Biochemist: The target is an acyl carrier protein from Streptomyces: MSSSSAQVSALLVNRFGVEADEIQAGTRMSDLDLDSLALVEFTLVAEQEFGVKLSDEEVSPENTVEEIAGLIDAKIAGDKALR

The starting nanobody, numbered sequentially along its chain, is: QVQLVESGGGLVQAGGSLRLSCAASGNLSRVRLWGWYRQTPGSQRELVATIILLPWLPAGNTNYVDSVKGRFTISGDNAKNTVYLQMSSLKPEDTAVYYCNLGDYPPGAAEPYDYWGQGTQVTVSS

Predicted starting complex, target first:
């Protein structure tokens, strides 16, 4: 489980109406019925929650929840390296 | 295991250019944070540039330290597991050993895997 994985899952459950048991290893964003508009909203909310820049081009319905958590971890690490 | 191999270093006159390459061997995850760092004797290794490469976003997400903005360009080629650092308008203060770094982010891993190259010397003479 990546550093951000639990927080991303919680965000999906609390803000996007996802049931916790829908999120398993390999679950894609499209498996959670999140369309393109919902993914744009997700990136905006995630930017605020994690303090990183996250564009809607970096997240697609084909990405798994764990991949997105890994991307967020990579952005946090990159921002930390710049300081 | 992943190994990183840097190349492209050397001696160059001030104002000149060099292109560094870093090729990774082995299987990598789809989310990758690459970095170029540099170090002079007696100092800590310092960041130069980063790029996040994703297979679905070919341009990558790049960041640079202020001292190299406008002079250095980081880029990558996902198909070749390779990143580059194009260095232009080189100055004597750019003289250092340059290291390639890779943070590999497998889905579900508690921590990324962190890899470093052996370094390549860049020397800029006045």
């Amino acid at each position: 489980m990546s550093s951000s994985s639990a927080q991303v899952s919680a965000l999906l459950v609390n803000r996007f109406g996802v049931e916790a048991d829908e999120i398993q290893a390999g679950t894609r964003m499209s498996d959670l019925d999140l369309d393109s508009l919902a993914l744009v909203e997700f990136t905006l909310v995630a930017e605020q929650e994690f303090g990183v820049k996250l564009s809607d081009e970096e997240v697609s319905p084909e990405n798994t929840v764990e991949e997105i958590a890994g991307l967020i971890d990579a952005k946090i690490a990159g921002d930390k390296a710049l300081r | 295991q992943v190994q990183l191999v840097e190349s492209g270093g050397g001696l160059v006159q001030a104002g000149g250019s060099l292109r560094l390459s870093c090729a990774a061997s082995g299987n990598l995850s789809r989310v990758r944070l690459w970095g170029w760092y540099r170090q002079t004797p007696g100092s800590q290794r310092e960041l130069v540039a980063t790029i996040i490469l994703l297979p679905w976003l070919p341009a990558g997400n790049t960041n640079y330290v202020d001292s190299v903005k406008g002079r250095f360009t980081i880029s990558g080629d996902n198909a070749k597991n390779t990143v580059y650092l194009q260095m232009s308008s080189l100055k004597p203060e750019d003289t250092a050993v340059y290291y390639c770094n890779l943070g590999d982010y497998p889905p579900g891993a508690a921590e990324p895997y962190d890899y470093w190259g052996q370094g390549t010397q860049v020397t800029v003479s006045s």

Structural biologist: None of these binders has been made or tested; structures and outcomes alike are computed.

Biochemist: Binder Val31 in CDR1 touches target Leu71, and Tyr105 in CDR3 lies against target Gly70, Asp73 and Ala74. Does Val31Ile with Tyr105Phe sacrifice binding strength?

Structural biologist: No, predicted strength is about the same. The larger Ile31 also reaches target Glu67 and Gly70, while Phe105 gives up Gly70, so the effects may cancel. The starting design remains the running best.

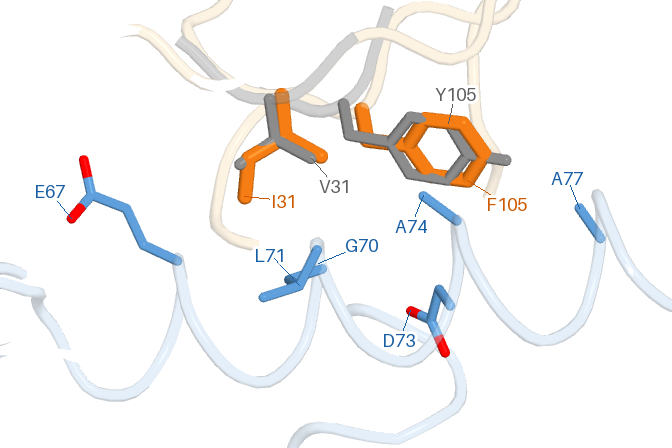
Val31Ile and Tyr105Phe beside target Glu67, Gly70, Leu71, Asp73 and Ala74, with old side chains gray, new ones orange and target residues blue. Here and below, any dashes link polar atoms that lie close in one sampled model; some don't hold up in repeat predictions, and the text doesn't count them.

Biochemist: Binder Pro107 in CDR3 only grazes target Glu66 and Glu67. How does that same pair plus Pro107Leu affect the bound state?

Structural biologist: It is predicted to be stabilised, and all three substitutions enter the running best. Leu107 rests against both glutamates, probably along their nonpolar stems. Binder Trp56 gains target Glu67, while binder Leu54 loses target Glu58. Since the pair alone is neutral, Pro107Leu makes the difference in this background.

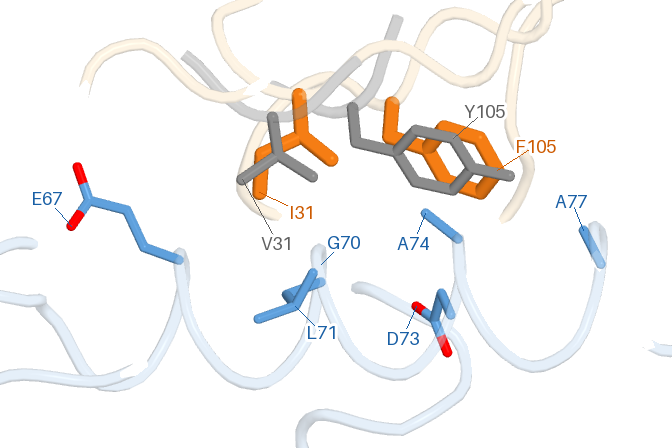
Val31Ile and Tyr105Phe in this variant, near target Glu67, Leu71, Asp73 and Ala74.

Biochemist: Binder Arg30 in CDR1 forms a salt bridge with target Glu67. Trp56 in CDR2 hydrogen-bonds to the backbone of target Glu58 and touches Glu58, Asn63 and Glu67. After Arg30Asn and Trp56Thr, does binding go down?

Structural biologist: Yes, predicted binding falls sharply, and no reliable pose emerges. Losing both a positive charge and a broad ring beside these acidic residues is a plausible cause.

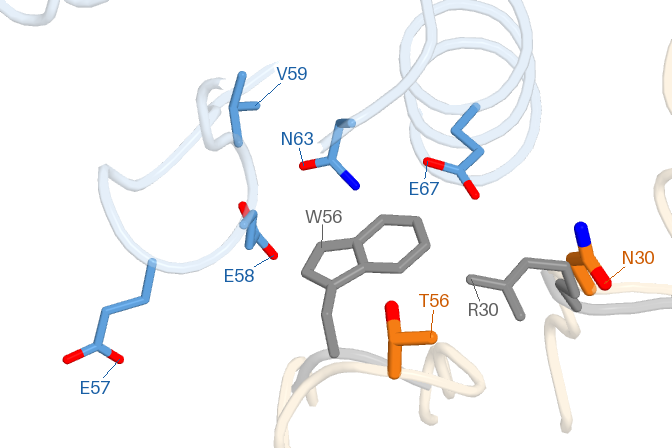
Arg30Asn and Trp56Thr overlaid on the earlier pose, near target Glu58, Asn63 and Glu67.

Biochemist: Binder Arg32 in CDR1 has no lasting target contact, and Leu57 in CDR2 touches target Glu58. Do Arg32Lys and Leu57Ser cost binding strength?

Structural biologist: No, modelled strength is preserved, and the running best stands. Lys32 stays unengaged, while Ser57 hydrogen-bonds to the backbone of target Glu57. Binder Leu54 regains target Glu58 as binder Asn61 loses its hydrogen bond there, perhaps an even trade.

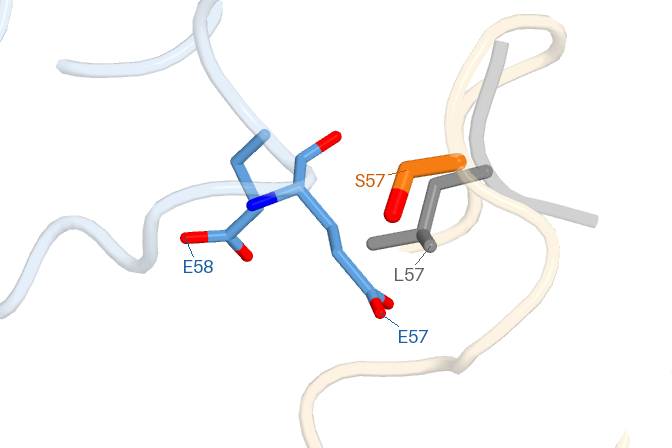
Leu57Ser beside target Glu57 and Glu58.

Biochemist: Binder Arg30 pairs with target Glu67, and Phe105 covers target Asp73 and Ala74. How would you characterise the bound state with Arg30Asn and Phe105Leu?

Structural biologist: It is strongly destabilised in the prediction. Neither new residue holds a target contact, and binder Leu107 loses target Glu67, although binder Leu54 gains target Glu58. The missing salt bridge and ring may both contribute.

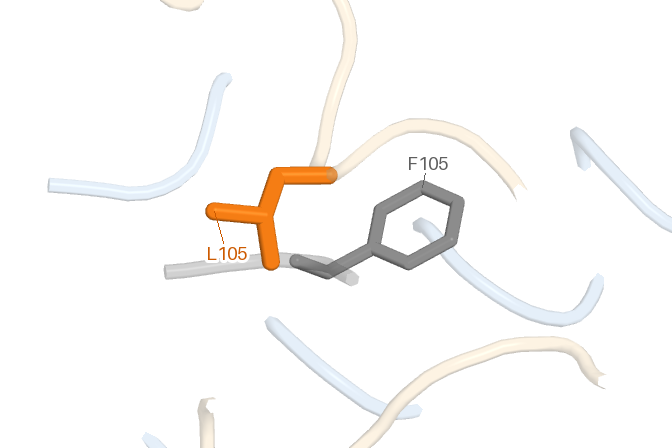
Phe105Leu, with the old binder overlaid on the new pose and no target residue close enough to draw.

Biochemist: Binder Ile52 in CDR2 touches target Ala74 and Lys75, and Trp56 spans target Glu58, Asn63 and Glu67. In CDR3, the Ala110 backbone hydrogen-bonds to target Met1 and Ser3. Does binding drop after Ile52Asp, Trp56Asn and Ala110His?

Structural biologist: Yes, it is expected to drop steeply, with no dependable pose. Putting a charge at a nonpolar contact and removing the tryptophan could each be costly, but their effects cannot be separated from the histidine's.

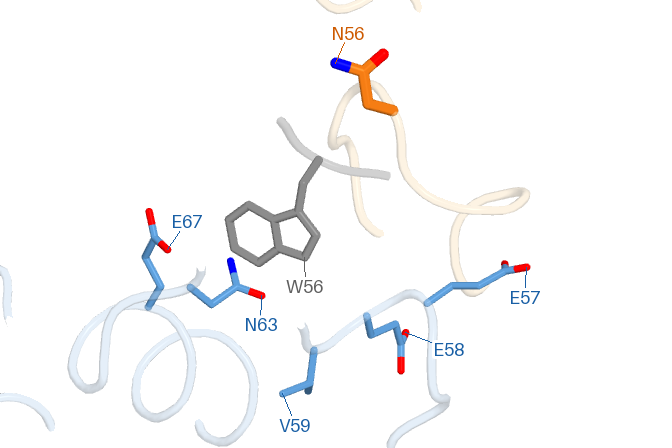
Trp56Asn overlaid on the earlier pose, near target Glu58, Asn63 and Glu67.

Biochemist: In the binder's CDR2, Pro55 makes no consistent contact, and Leu57 touches target Glu58. Do Pro55Ser and Leu57Ser sacrifice strength?

Structural biologist: No, predicted strength improves, and both join the running best. Ser55 stays unengaged, Ser57 hydrogen-bonds to the backbone of target Glu57, and binder Ala59 settles against that residue. Target Glu58 gains binder Leu54 but loses its packing with Trp56 and hydrogen bond with Asn61. Leu57Ser is neutral alongside Arg32Lys, so removing the rigid proline may help the loop fit.

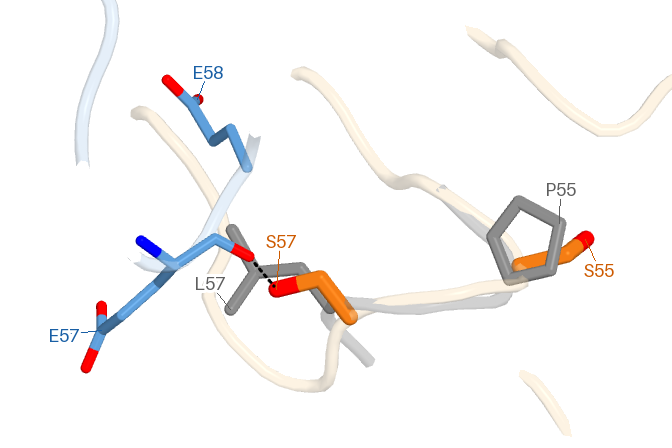
Pro55Ser and Leu57Ser beside target Glu57 and Glu58.

Biochemist: Binder Trp56 bonds to target Glu58, Leu107 lies on target Glu66 and Glu67, and Ala110 holds target Met1 and Ser3. What do Trp56Asn, Leu107Tyr and Ala110Met do to the bound state?

Structural biologist: They greatly destabilise the modelled complex, leaving its arrangement uncertain. Tryptophan loss is again a suspect, though two bulkier CDR3 residues could also interfere.

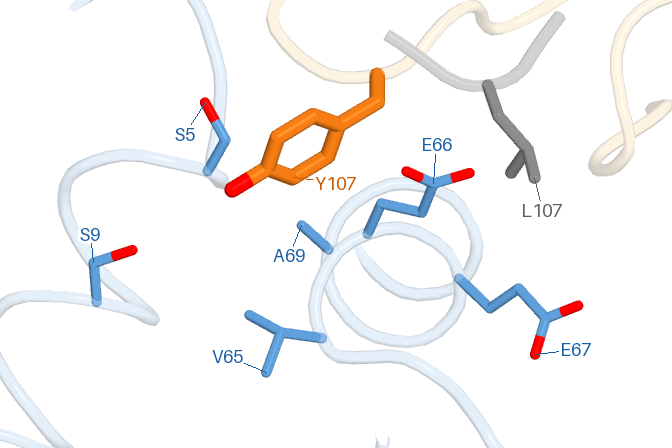
Leu107Tyr near target Ser5, Glu66 and Glu67.

Biochemist: Binder Leu107 touches target Glu66 and Glu67, while the Gly108 backbone hydrogen-bonds to target Met1 and Glu66. After Leu107Asp and Gly108Leu, does binding go down?

Structural biologist: Yes, computed binding goes down. Asp107 merely brushes target Met1. Leu108 keeps the backbone bond to Met1 and leans on it, but loses the bond to target Glu66. The two glutamates probably repel the aspartate.

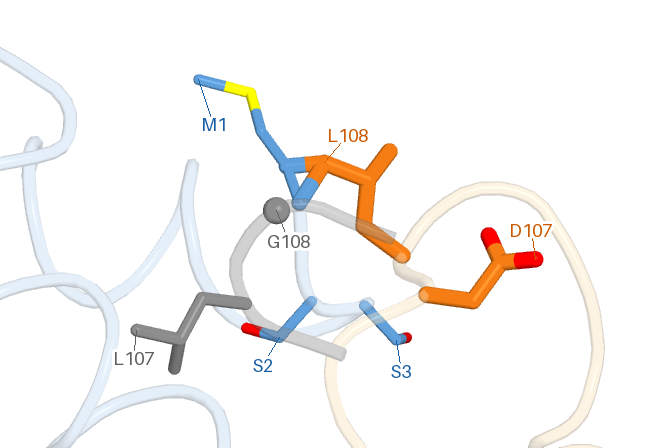
Leu107Asp and Gly108Leu near target Met1, Ser2 and Ser3, with the old binder overlaid on the new pose.

Biochemist: Binder Leu107 and Gly108 start from those same contacts, while Tyr113 in CDR3 has no stable one. Do Leu107Gly, Gly108Thr and Tyr113Asp sacrifice strength?

Structural biologist: Yes, much of the predicted strength is lost. None of the three new residues keeps hold of the target. Removing the leucine side chain and relocating the flexible glycine may reshape the loop.

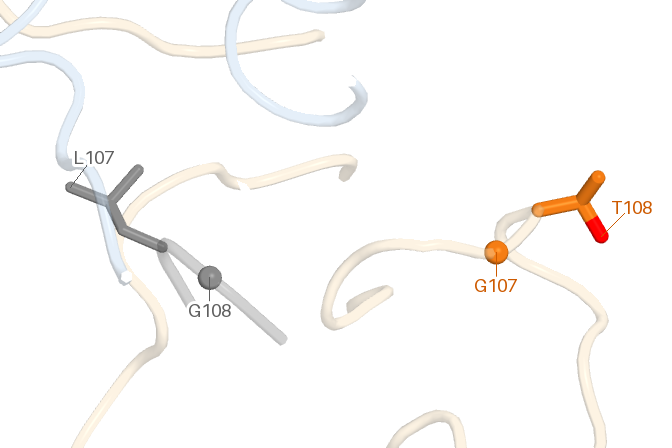
Leu107Gly and Gly108Thr, with the old binder overlaid on the new pose and no target residue within drawing range.

Biochemist: Binder Leu33 in CDR1 sits on target Ala77 and Gly78, and Leu54 in CDR2 on target Glu58 and Leu71. How does the bound state respond to Leu33Asn and Leu54Gln?

Structural biologist: It is predicted to be much less stable. Both amides only skim the target, despite new hydrogen bonds from binder Trp56 to target Asn63 and binder Asn61 to target Lys75. This largely nonpolar patch seems to prefer hydrocarbon side chains.

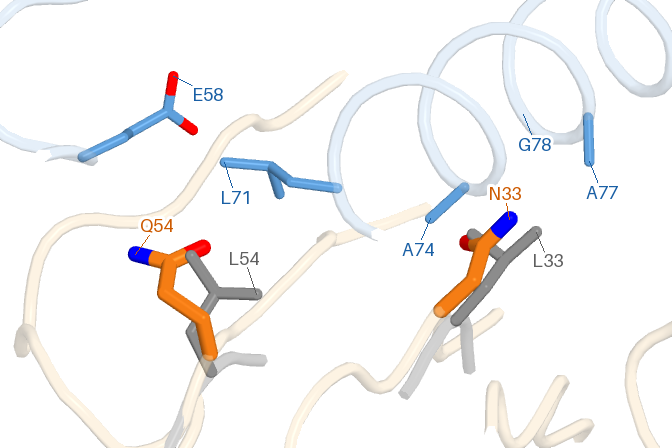
Leu33Asn and Leu54Gln near target Glu58, Leu71, Ala74, Ala77 and Gly78.

Biochemist: Binder Ile31 contacts target Glu67, Gly70 and Leu71, and Ser57 bonds to the backbone of target Glu57. Does binding fall after Ile31Lys and Ser57Thr?

Structural biologist: Yes, predicted binding falls a long way, with no trustworthy pose. Lysine may sit poorly against target Leu71 despite the nearby glutamate, and threonine's extra methyl could crowd the loop.

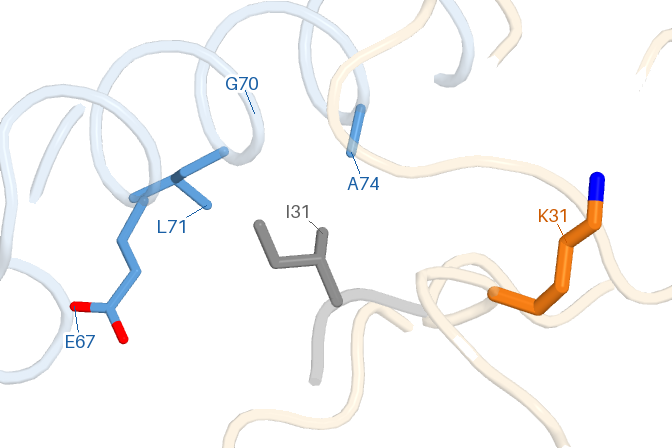
Ile31Lys overlaid on the earlier pose, near target Glu67, Gly70 and Leu71.

Biochemist: Binder Arg30 pairs with target Glu67, Ile52 touches target Ala74 and Lys75, and Trp56 bonds to target Glu58. Do Arg30Asn, Ile52Pro and Trp56Phe give up strength?

Structural biologist: Yes, the expected loss is large, and the binder cannot be placed reliably. Phenylalanine lacks tryptophan's hydrogen-bond donor, asparagine lacks the charge, and proline may distort the backbone; any could matter.

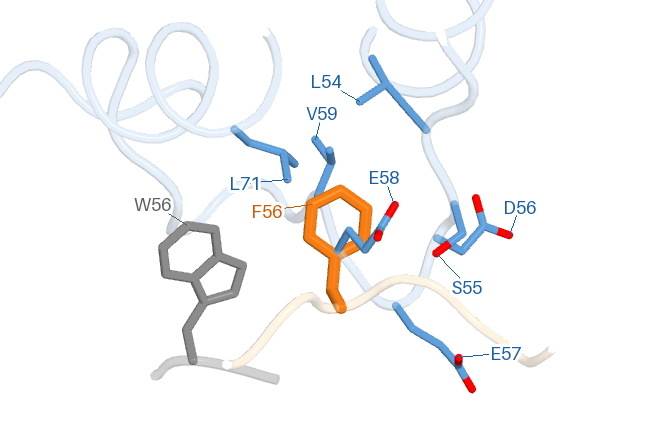
Trp56Phe overlaid on the earlier pose, near target Glu57, Glu58, Val59 and Leu71.

Biochemist: Binder Ala109 lightly contacts target Met1 and Ser2, while the Ala110 backbone bonds to target Met1 and Ser3. What is the impact of Ala109Pro and Ala110Ser on the bound state?

Structural biologist: It is severely destabilised in the model, with no clear pose. Proline restricts the backbone and removes an amide hydrogen, which may disrupt pairing with the target's N-terminus, though serine could contribute.

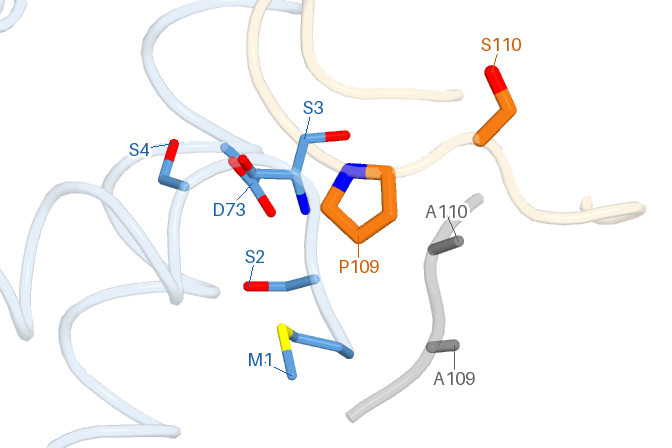
Ala109Pro and Ala110Ser overlaid on the earlier pose, near target Met1, Ser2 and Ser3.

Biochemist: Binder Trp56 engages target Glu58, Asn63 and Glu67, Phe105 covers target Asp73 and Ala74, and Ala109 grazes target Met1 and Ser2. After Trp56Arg, Phe105Ala and Ala109Ser, does binding decline?

Structural biologist: Yes, computed binding declines sharply, and the pose is unresolved. A positive charge near the glutamates apparently cannot make up for two lost aromatic side chains.

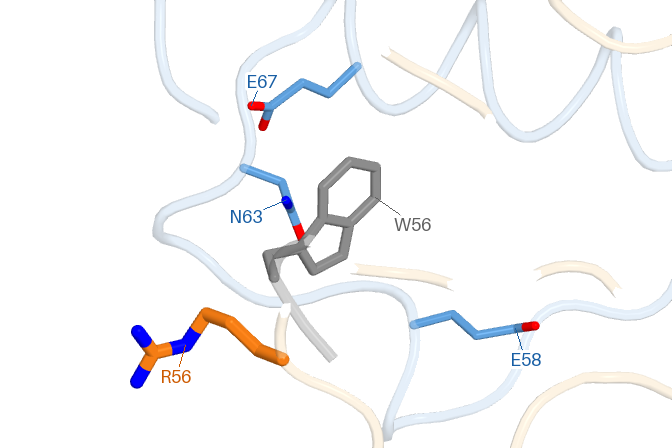
Trp56Arg overlaid on the earlier pose, near target Glu58, Asn63 and Glu67.

Biochemist: Binder Leu33 meets target Ala77 and Gly78, and Leu54 meets target Glu58 and Leu71. Do Leu33Val and Leu54Met sacrifice strength?

Structural biologist: Yes, a great deal, according to the prediction. Val33 touches target Ala74 instead, while Met54 keeps both partners. Shape may matter as well as hydrophobicity, but the contacts hardly explain so large a loss.

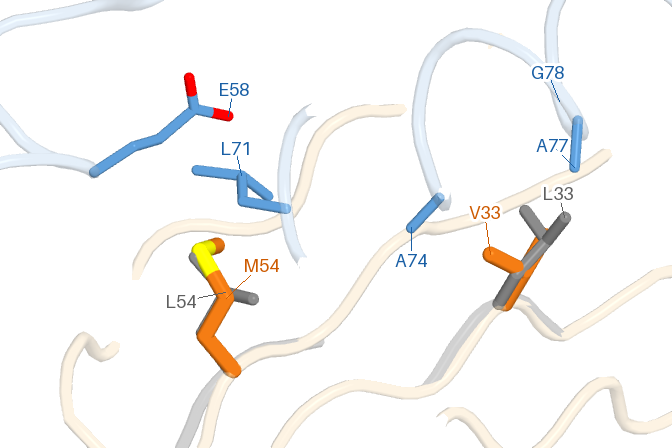
Leu33Val and Leu54Met near target Glu58, Leu71, Ala74, Ala77 and Gly78.

Biochemist: Binder Phe105 rests on target Asp73 and Ala74, and Ala109 brushes target Met1 and Ser2. How do Phe105Leu and Ala109Val affect the bound state?

Structural biologist: It is predicted to be heavily destabilised. Leu105 touches target Gly70 and Ala74, Val109 remains marginal, and binder Ile31 loses target Glu67 and Leu71. The ring may help position CDR1, although the valine's effect is not isolated.

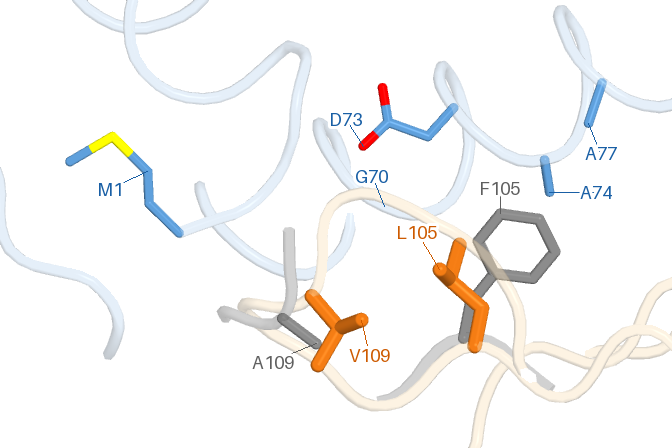
Phe105Leu and Ala109Val near target Met1, Gly70, Asp73 and Ala74.

Biochemist: Which design is best overall?

Structural biologist: The one carrying Val31Ile, Pro55Ser, Leu57Ser, Tyr105Phe and Pro107Leu. It is predicted to bind far better than the start, with a confidently modelled interface.

Its sequence is: QVQLVESGGGLVQAGGSLRLSCAASGNLSRIRLWGWYRQTPGSQRELVATIILLSWSPAGNTNYVDSVKGRFTISGDNAKNTVYLQMSSLKPEDTAVYYCNLGDFPLGAAEPYDYWGQGTQVTVSS

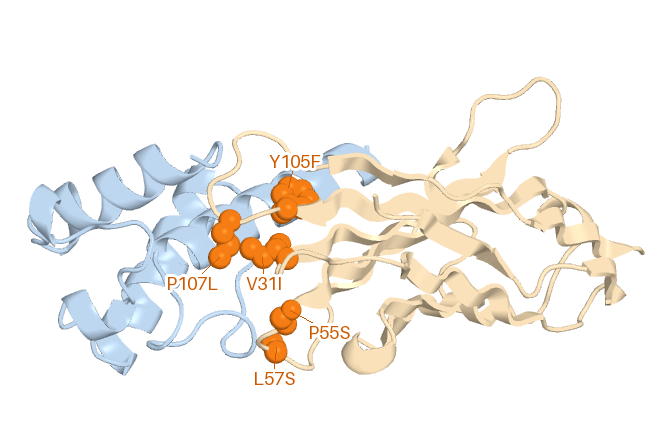
The whole final complex, with the target pale blue, the binder pale orange and the changed side chains as orange spheres.

Biochemist: What does this target want from a binder?

Structural biologist: The predictions favour nonpolar cover along the target helix from Glu66 to Leu82, supplied by binder Ile31, Leu33, Ile52, Leu54, Phe105, Leu107 and framework Leu47. Leucine at 107 has the clearest individual support, and position 105 appears to want an aromatic ring. They also favour binder Arg30 opposite target Glu67, Trp56 and Ser57 bonding to the target backbone at Glu58 and Glu57, and serine at binder position 55. Small residues at binder positions 108 to 110 seem to suit backbone pairing with the target's N-terminus.

The predictions argue against replacing Trp56 or Arg30, putting polar or charged groups on the nonpolar contacts, reshaping the leucines at 33 and 54, or adding bulk or proline at 108 to 110. These warnings come from combined substitutions, so each position's share remains an inference.